# Designing a minibinder against YtcD

The target is the putative HTH-type transcriptional regulator YtcD from Stappiaceae, possibly a single domain of it.

Target sequence: MSEPIASLWRLPGMQDCPVADTLKSIGGKHTPRVLHCLTARDHHFLELQRTLKPISRKVLTQELRHLEEIGLVARTETDDAHRRVRYALTPKGRSLTEILGRVYLWAVEHHGSEAASAA

Starting binder sequence: SRDKEIYQRMKRLVNKPKKYFSKKSQKKIDKYFKENPDGSPEALLKFLAELGEEDPDVFMAYNALQLLTQ

A model of the two together, with the target as the first chain:
Amino acid sequence: MSEPIASLWRLPGMQDCPVADTLKSIGGKHTPRVLHCLTARDHHFLELQRTLKPISRKVLTQELRHLEEIGLVARTETDDAHRRVRYALTPKGRSLTEILGRVYLWAVEHHGSEAASAA
Amino acid sequence: SRDKEIYQRMKRLVNKPKKYFSKKSQKKIDKYFKENPDGSPEALLKFLAELGEEDPDVFMAYNALQLLTQ
């Protein structure tokens, strides 16, 4: 990465960048894992916690609340007698998760090769 | 030969981030590639999907690799 692009970020006109805002909003440690788990199917809270362990109930609650607030995850109460909550990707969340898959491929392609090819 | 190239690319893309997977997953992946030096992309994806049921980092790799088959 060249330094000129990073320097542009510090200019006043570059503070309102939708990419930067998006990256900040999805920068949580567990965000990629939560979103990818939900690509397969919706989950009840305990199912998701079990899949993502070790993760505390408090941390997972905070992550899910945040993802709901930014429109990536939908929270639905079921109509059964237990009134359990299910979490699912919204269309916005599904499209972003596909983009994150491409970021994953890019990151894997470039991490080891740049470090190895310091020569 | 195209299938060989895709499989070898997928193999590299699984092995490079392997440190992020659980140690149990790392062992299973190592065994898989020892037993399948020239496998198929489809079989590898099936293996990773099953392994990913218990390891979200493997599942993330599986999702990303599916993009290569579109």

All structures here are computed, and every effect on binding is a prediction, not a measurement.

## Round 1: D57E and L67I

With D57E and L67I in the binder's helix 4, predicted affinity falls. In the starting design, D57 forms a salt bridge with target R33, and L67 lies against target E98, G101, R102 and L105. The variant cannot be placed reliably on the target. A longer acid or a beta-branched side chain could each disturb the fit, and the pair does not separate them. The start remains the working design.

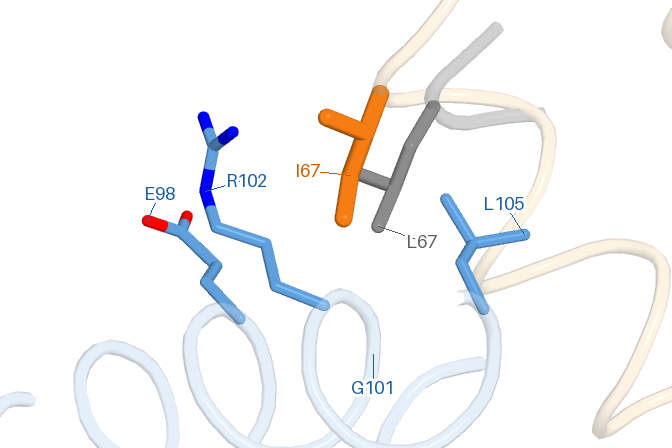
L67I beside target E98, G101, R102 and L105, with the old side chain gray, the new one orange and target residues blue. Each close-up shows one of several predicted models, with close polar atoms joined by dashes; the discussion ignores those that don't recur across predictions.

## Round 2: K16I and L65K

Combining K16I in helix 1 with L65K in helix 4 ranks far lower. Binder K16 rests on target V108, while L65 only grazes target L105. No dependable binding mode emerges for the variant. Swapping a nonpolar helix residue for a charged one may unsettle the binder itself, though either replacement could be responsible.

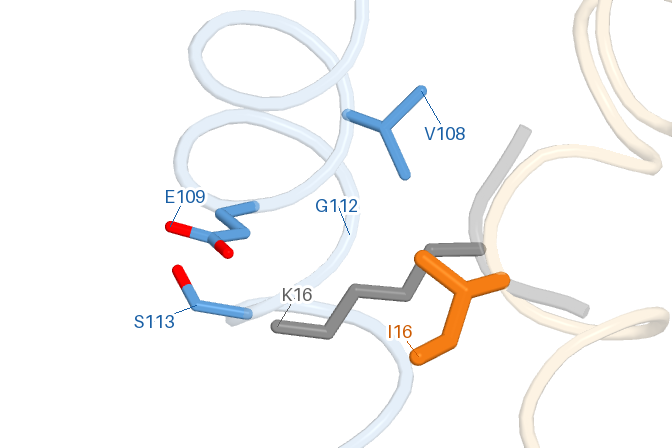
K16I near target V108, E109, G112 and S113.

## Round 3: F59M

Predicted affinity rises sharply with F59M in helix 4. The phenylalanine contacts target H36 and A40, whereas methionine retains only H36. Elsewhere, binder E53 gains a salt bridge with target R41. A slimmer, flexible side chain may let this end of the binder settle more favorably. M59 enters the working design.

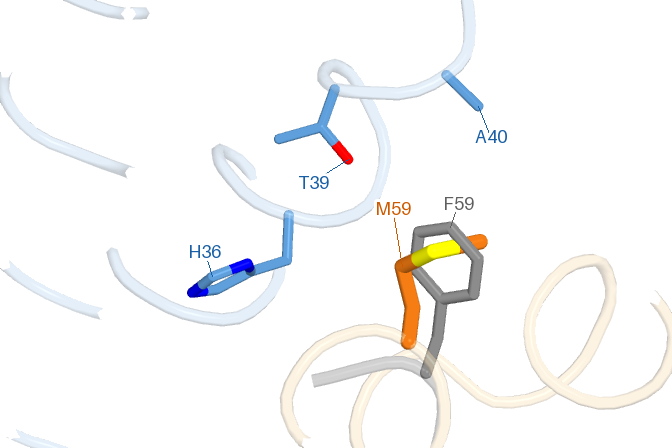
F59M with target H36, T39 and A40.

## Round 4: P17V

P17V, in the loop after helix 1, is expected to hurt. Proline and valine both lie against target Y104 and V108, so the contacts offer no explanation. Proline's ring restricts the backbone and may help hold the loop in shape. P17 stays.

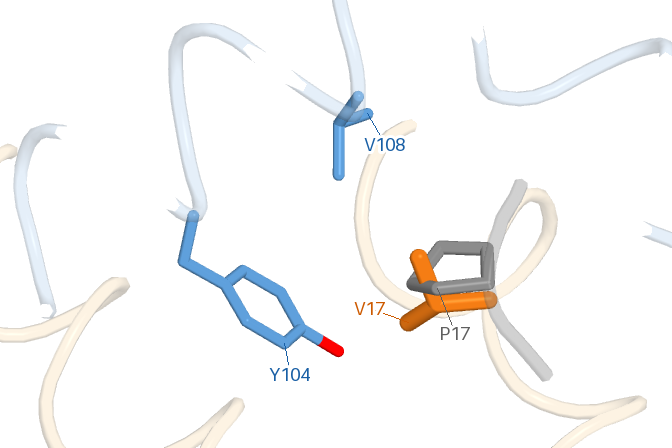
P17V next to target Y104 and V108.

## Round 5: V14A and P17V

Pairing V14A in helix 1 with P17V underperforms in silico. Position 14 has no lasting contact with the target as either residue, and V17 again meets target Y104 and V108. Since P17V ranks lower by itself, all that follows about V14A is that it does not rescue the loop replacement.

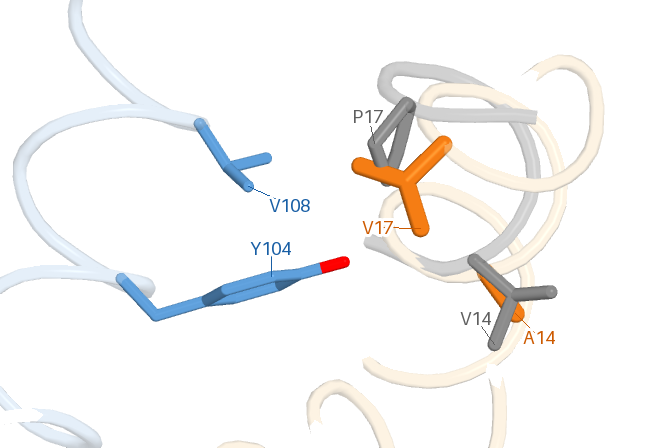
V14A and P17V, shown with target Y104 and V108.

## Round 6: M60L and N63G

Predicted affinity is much lower with M60L and N63G, both in helix 4. Binder M60 spans target P32, R33, H36 and Y104, and leucine keeps all but R33. N63 hydrogen-bonds to target H36 and T39, but glycine merely brushes H36. Binder M59 picks up target C37, while P17 loses target Y104 and V108. The missing hydrogen bonds and glycine's poor helix propensity are plausible causes, although M60L may contribute.

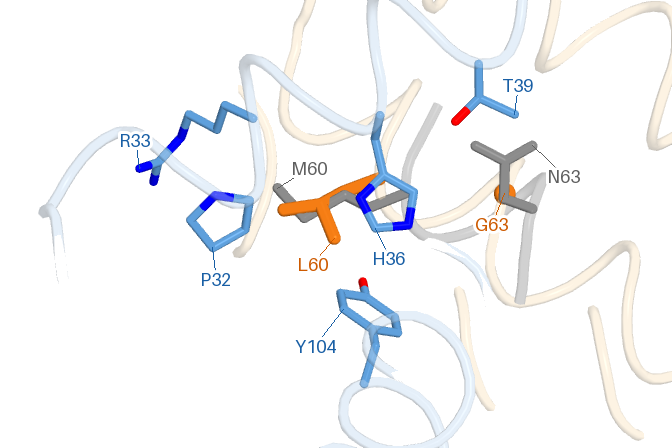
M60L and N63G among target P32, R33, H36, T39 and Y104.

## Round 7: L68K

L68K, near the end of helix 4, ranks far below the working design. Lysine still touches target L105, as leucine does, but binder A64 loses contact with target G101. A charge beside that nonpolar target residue probably costs solvation energy and may shift the helix. L68 is retained.

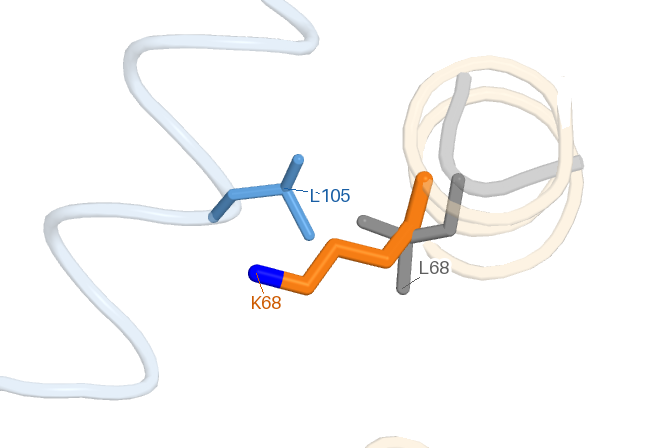
L68K beside target L105.

## Round 8: K19N and L67R

The loop replacement K19N, together with L67R in helix 4, is expected to hurt substantially. Binder K19 has no consistent partner on the target, whereas L67 sits against target G101 and R102. The variant's position on the target is uncertain. Arginine could crowd the site or repel target R102, but its effect is not isolated from K19N.

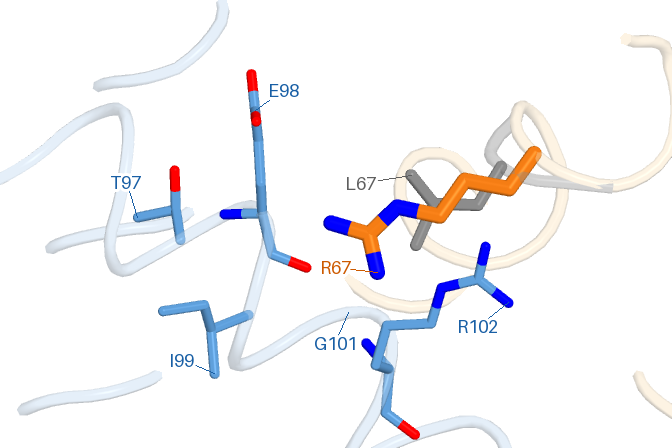
L67R, laid onto the working design's pose, with target T97, E98, I99, G101 and R102.

## Round 9: D57E and A64R

When D57E accompanies A64R in helix 4, predicted affinity falls steeply. Binder D57 pairs with target R33, and the methyl group of A64 nestles among target G101, Y104 and L105. The variant yields no trustworthy complex. Arginine looks too large and polar for that space, though D57E may share the blame.

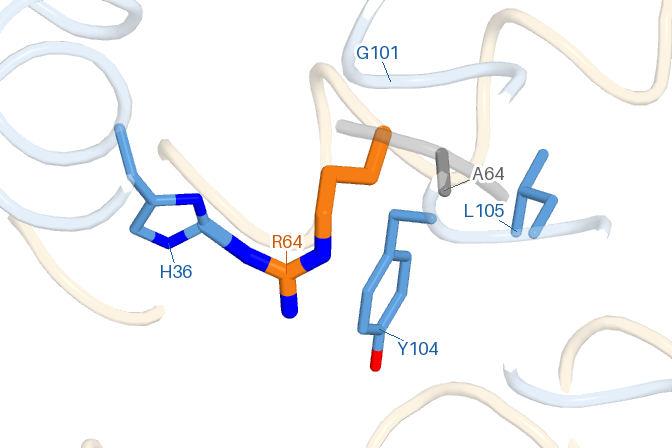
A64R with target H36, G101, Y104 and L105.

## Round 10: D38N

Predicted affinity is essentially unchanged by D38N. This binder loop position makes no persistent target contact as either aspartate or asparagine, which fits its indifference to losing a charge. The working design keeps D38.

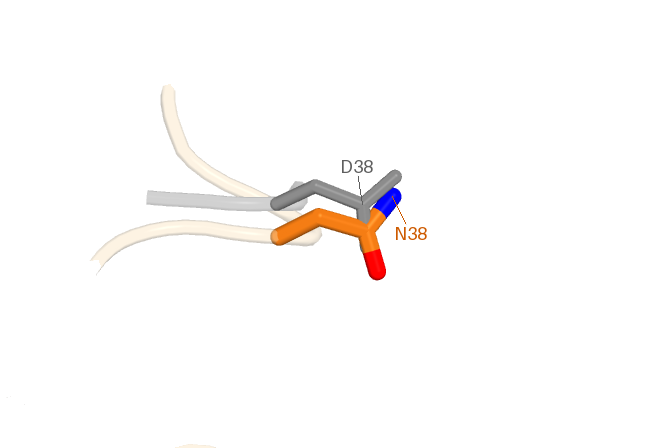
D38N, with no target residue close enough to be drawn.

## Round 11: D57E

On its own, D57E ranks lower. Glutamate preserves the salt bridge with target R33, and binder L67 even gains contact with target E98, so the contacts do not account for the decline. Keeping a charge pair evidently does not guarantee an equivalent fit, and D57 stays for now.

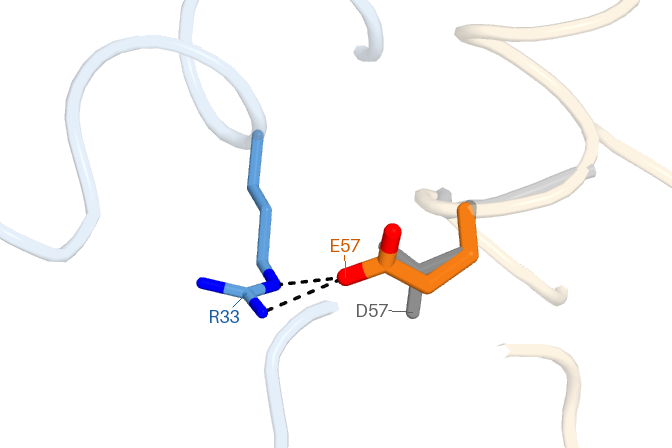
D57E beside target R33.

## Round 12: A64M

A64M underperforms in silico by a wide margin. Alanine fits against target G101, Y104 and L105, while the methionine variant finds no convincing placement. Methionine is uncharged, so this result and the arginine variant in round 9 point to size as the problem. The helices probably approach too closely at target G101 to admit a long side chain.

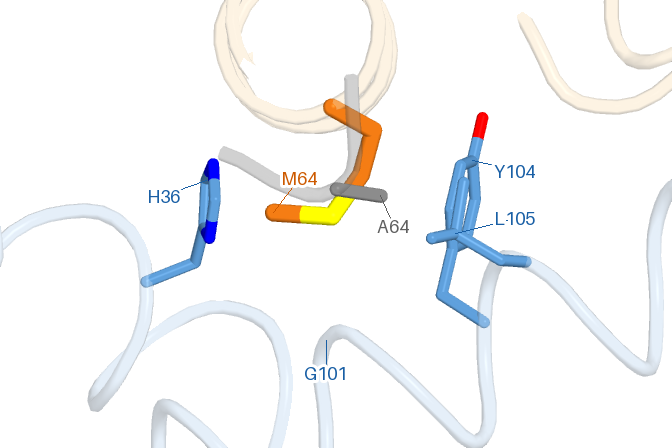
A64M with target H36, G101, Y104 and L105.

## Round 13: K19Y

With K19Y in the loop after helix 1, predicted affinity is lower. Neither side chain engages the target steadily, but contacts shift elsewhere: binder Y20 gains target Y104 as P17 loses it, and M59 reaches target A40. The tyrosine may rearrange the loop, though these changes do not clearly explain the loss.

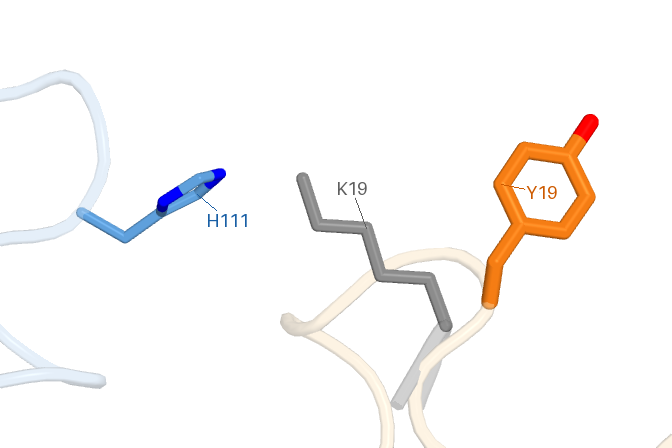
K19Y near target H111.

## Round 14: P56A

P56A, at the start of helix 4, outperforms the working design in silico. Alanine keeps proline's contacts with target R33, T51 and L52 and adds a backbone-to-backbone hydrogen bond with T51. Unlike proline, it has a backbone NH to donate, which plausibly explains the gain.

Binder E53 also gains a backbone hydrogen bond to target T51, D57 now packs against target R33, and M59 trades target H36 for A40. Binder P17 loses target Y104, and N63 loses its hydrogen bond to target T39. A56 joins M59 in the working design.

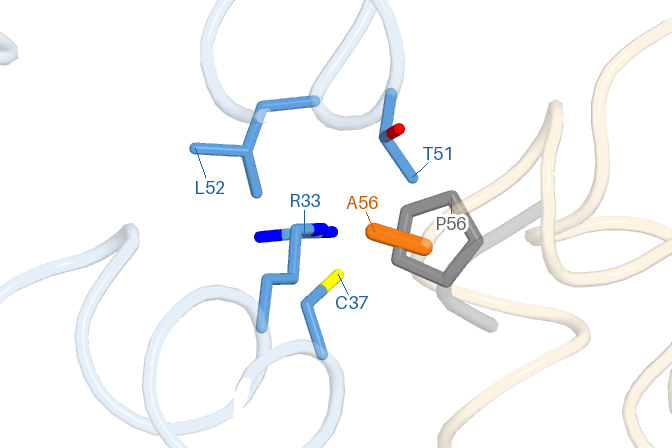
P56A with target R33, C37, T51 and L52.

## Round 15: R12H and D55L

R12H in helix 1 plus D55L in the loop before helix 4 ranks much lower. Binder R12 has no regular target contact and D55 just skims target T51, yet the variant cannot be docked with confidence. Those sparse contacts explain little. Aspartate often caps the start of a helix, a role leucine cannot fill, but R12H could also matter.

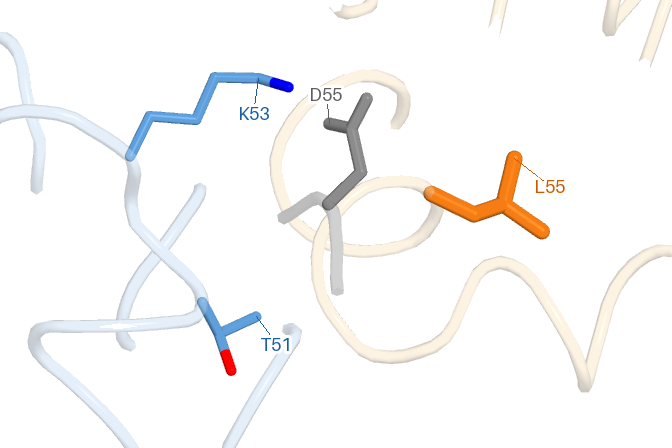
D55L, laid onto the working design's pose, near target T51 and K53.

## Round 16: P17V and D57E

Predicted affinity falls when P17V and D57E are combined. Binder V17 adds target Y104 to proline's contact with V108, and E57 retains aspartate's packing and salt bridge with target R33. The contacts do not reveal the cost, but each replacement has already ranked lower alone, before A56 was introduced.

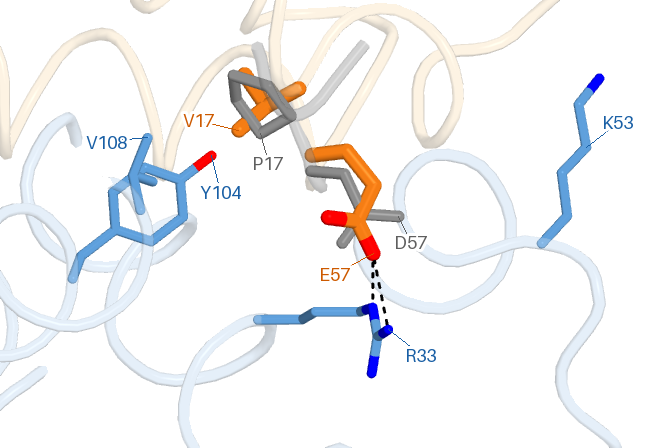
P17V and D57E with target R33, K53, Y104 and V108.

## Round 17: P17V

Tested alone with A56 in place, P17V is expected to hurt. Position 17 moves from target V108 to Y104. Binder M59 switches from target A40 to H36, and N63 exchanges packing on target T39 for a hydrogen bond to it. Valine ranks lower whichever residues it touches, consistent with a structural role for proline.

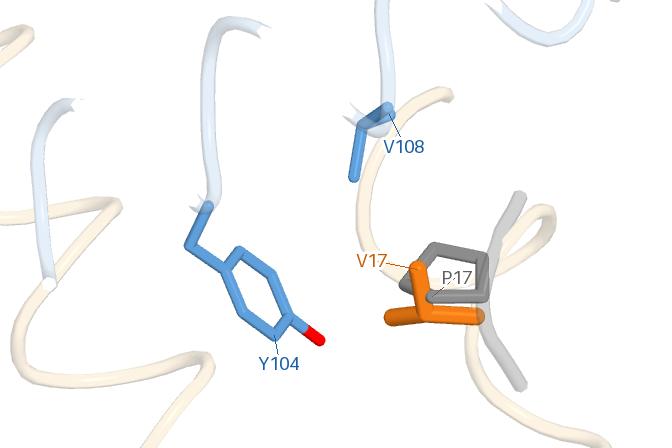
P17V beside target Y104 and V108.

## Round 18: Y20F and D57E

Predicted affinity is higher with the loop replacement Y20F alongside D57E. Binder Y20 only grazes target H111, whereas F20 packs against target Y104. E57 keeps the salt bridge with target R33 but loses aspartate's packing there. Removing the hydroxyl may let the ring settle against Y104 more easily. Given the earlier D57E results, Y20F is the likelier source of the gain, but it is never tested alone. Both replacements are carried forward.

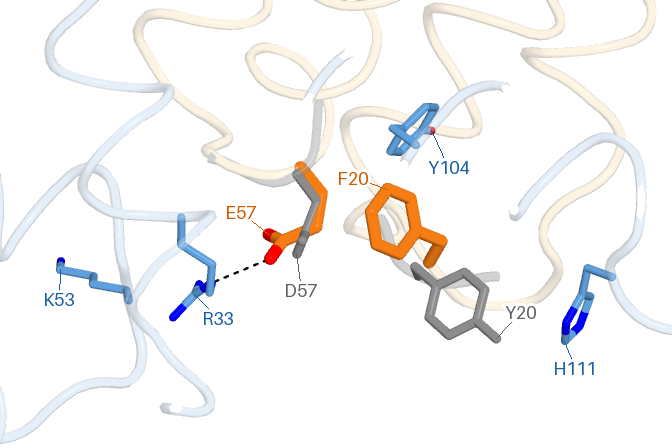
Y20F and D57E with target R33, K53, Y104 and H111.

## The resulting design

The best design carries Y20F, P56A, D57E and F59M. It ranks far higher than the start, and its interface is predicted with confidence.

Final binder sequence: SRDKEIYQRMKRLVNKPKKFFSKKSQKKIDKYFKENPDGSPEALLKFLAELGEEDAEVMMAYNALQLLTQ

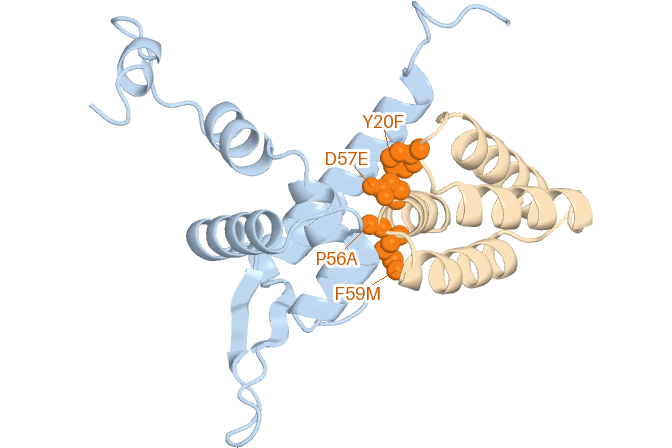
The whole final complex, with the target pale blue, the binder pale orange and side chains that differ from the start as orange spheres.

## What this target wants from a binder

The predictions favor an interface built around binder helix 4. Its center needs a small side chain at 64, facing target G101, Y104 and L105. Around it, binder M60 spans target P32, R33, H36 and Y104, A61 touches Y104, and L67 covers E98, G101, R102 and L105. Binder N63 supplies hydrogen bonds to target H36 and T39. Support for M60, N63 and L67 comes from contacts and paired replacements, so their individual importance is less certain.

Near the start of that helix, the models favor alanine at 56, whose backbone can bond with target T51, and methionine over phenylalanine at 59, although M59 is not among the final contacts. Binder acids at 53 and 57 meet target R41 and R33, with no evidence that glutamate itself improves on aspartate at 57.

On the other flank, binder R9 pairs with target E109, while L13, K16 and P17 gather around target V108. Proline is preferred to valine at 17, and phenylalanine at 20 offers a nonpolar ring to target Y104.

The predictions argue against bulk at binder position 64, lysine at 68 and tyrosine at 19. They also suggest caution with combinations that strip the side chain from 63, put a positive charge at 65 or 67, or remove the aspartate at 55.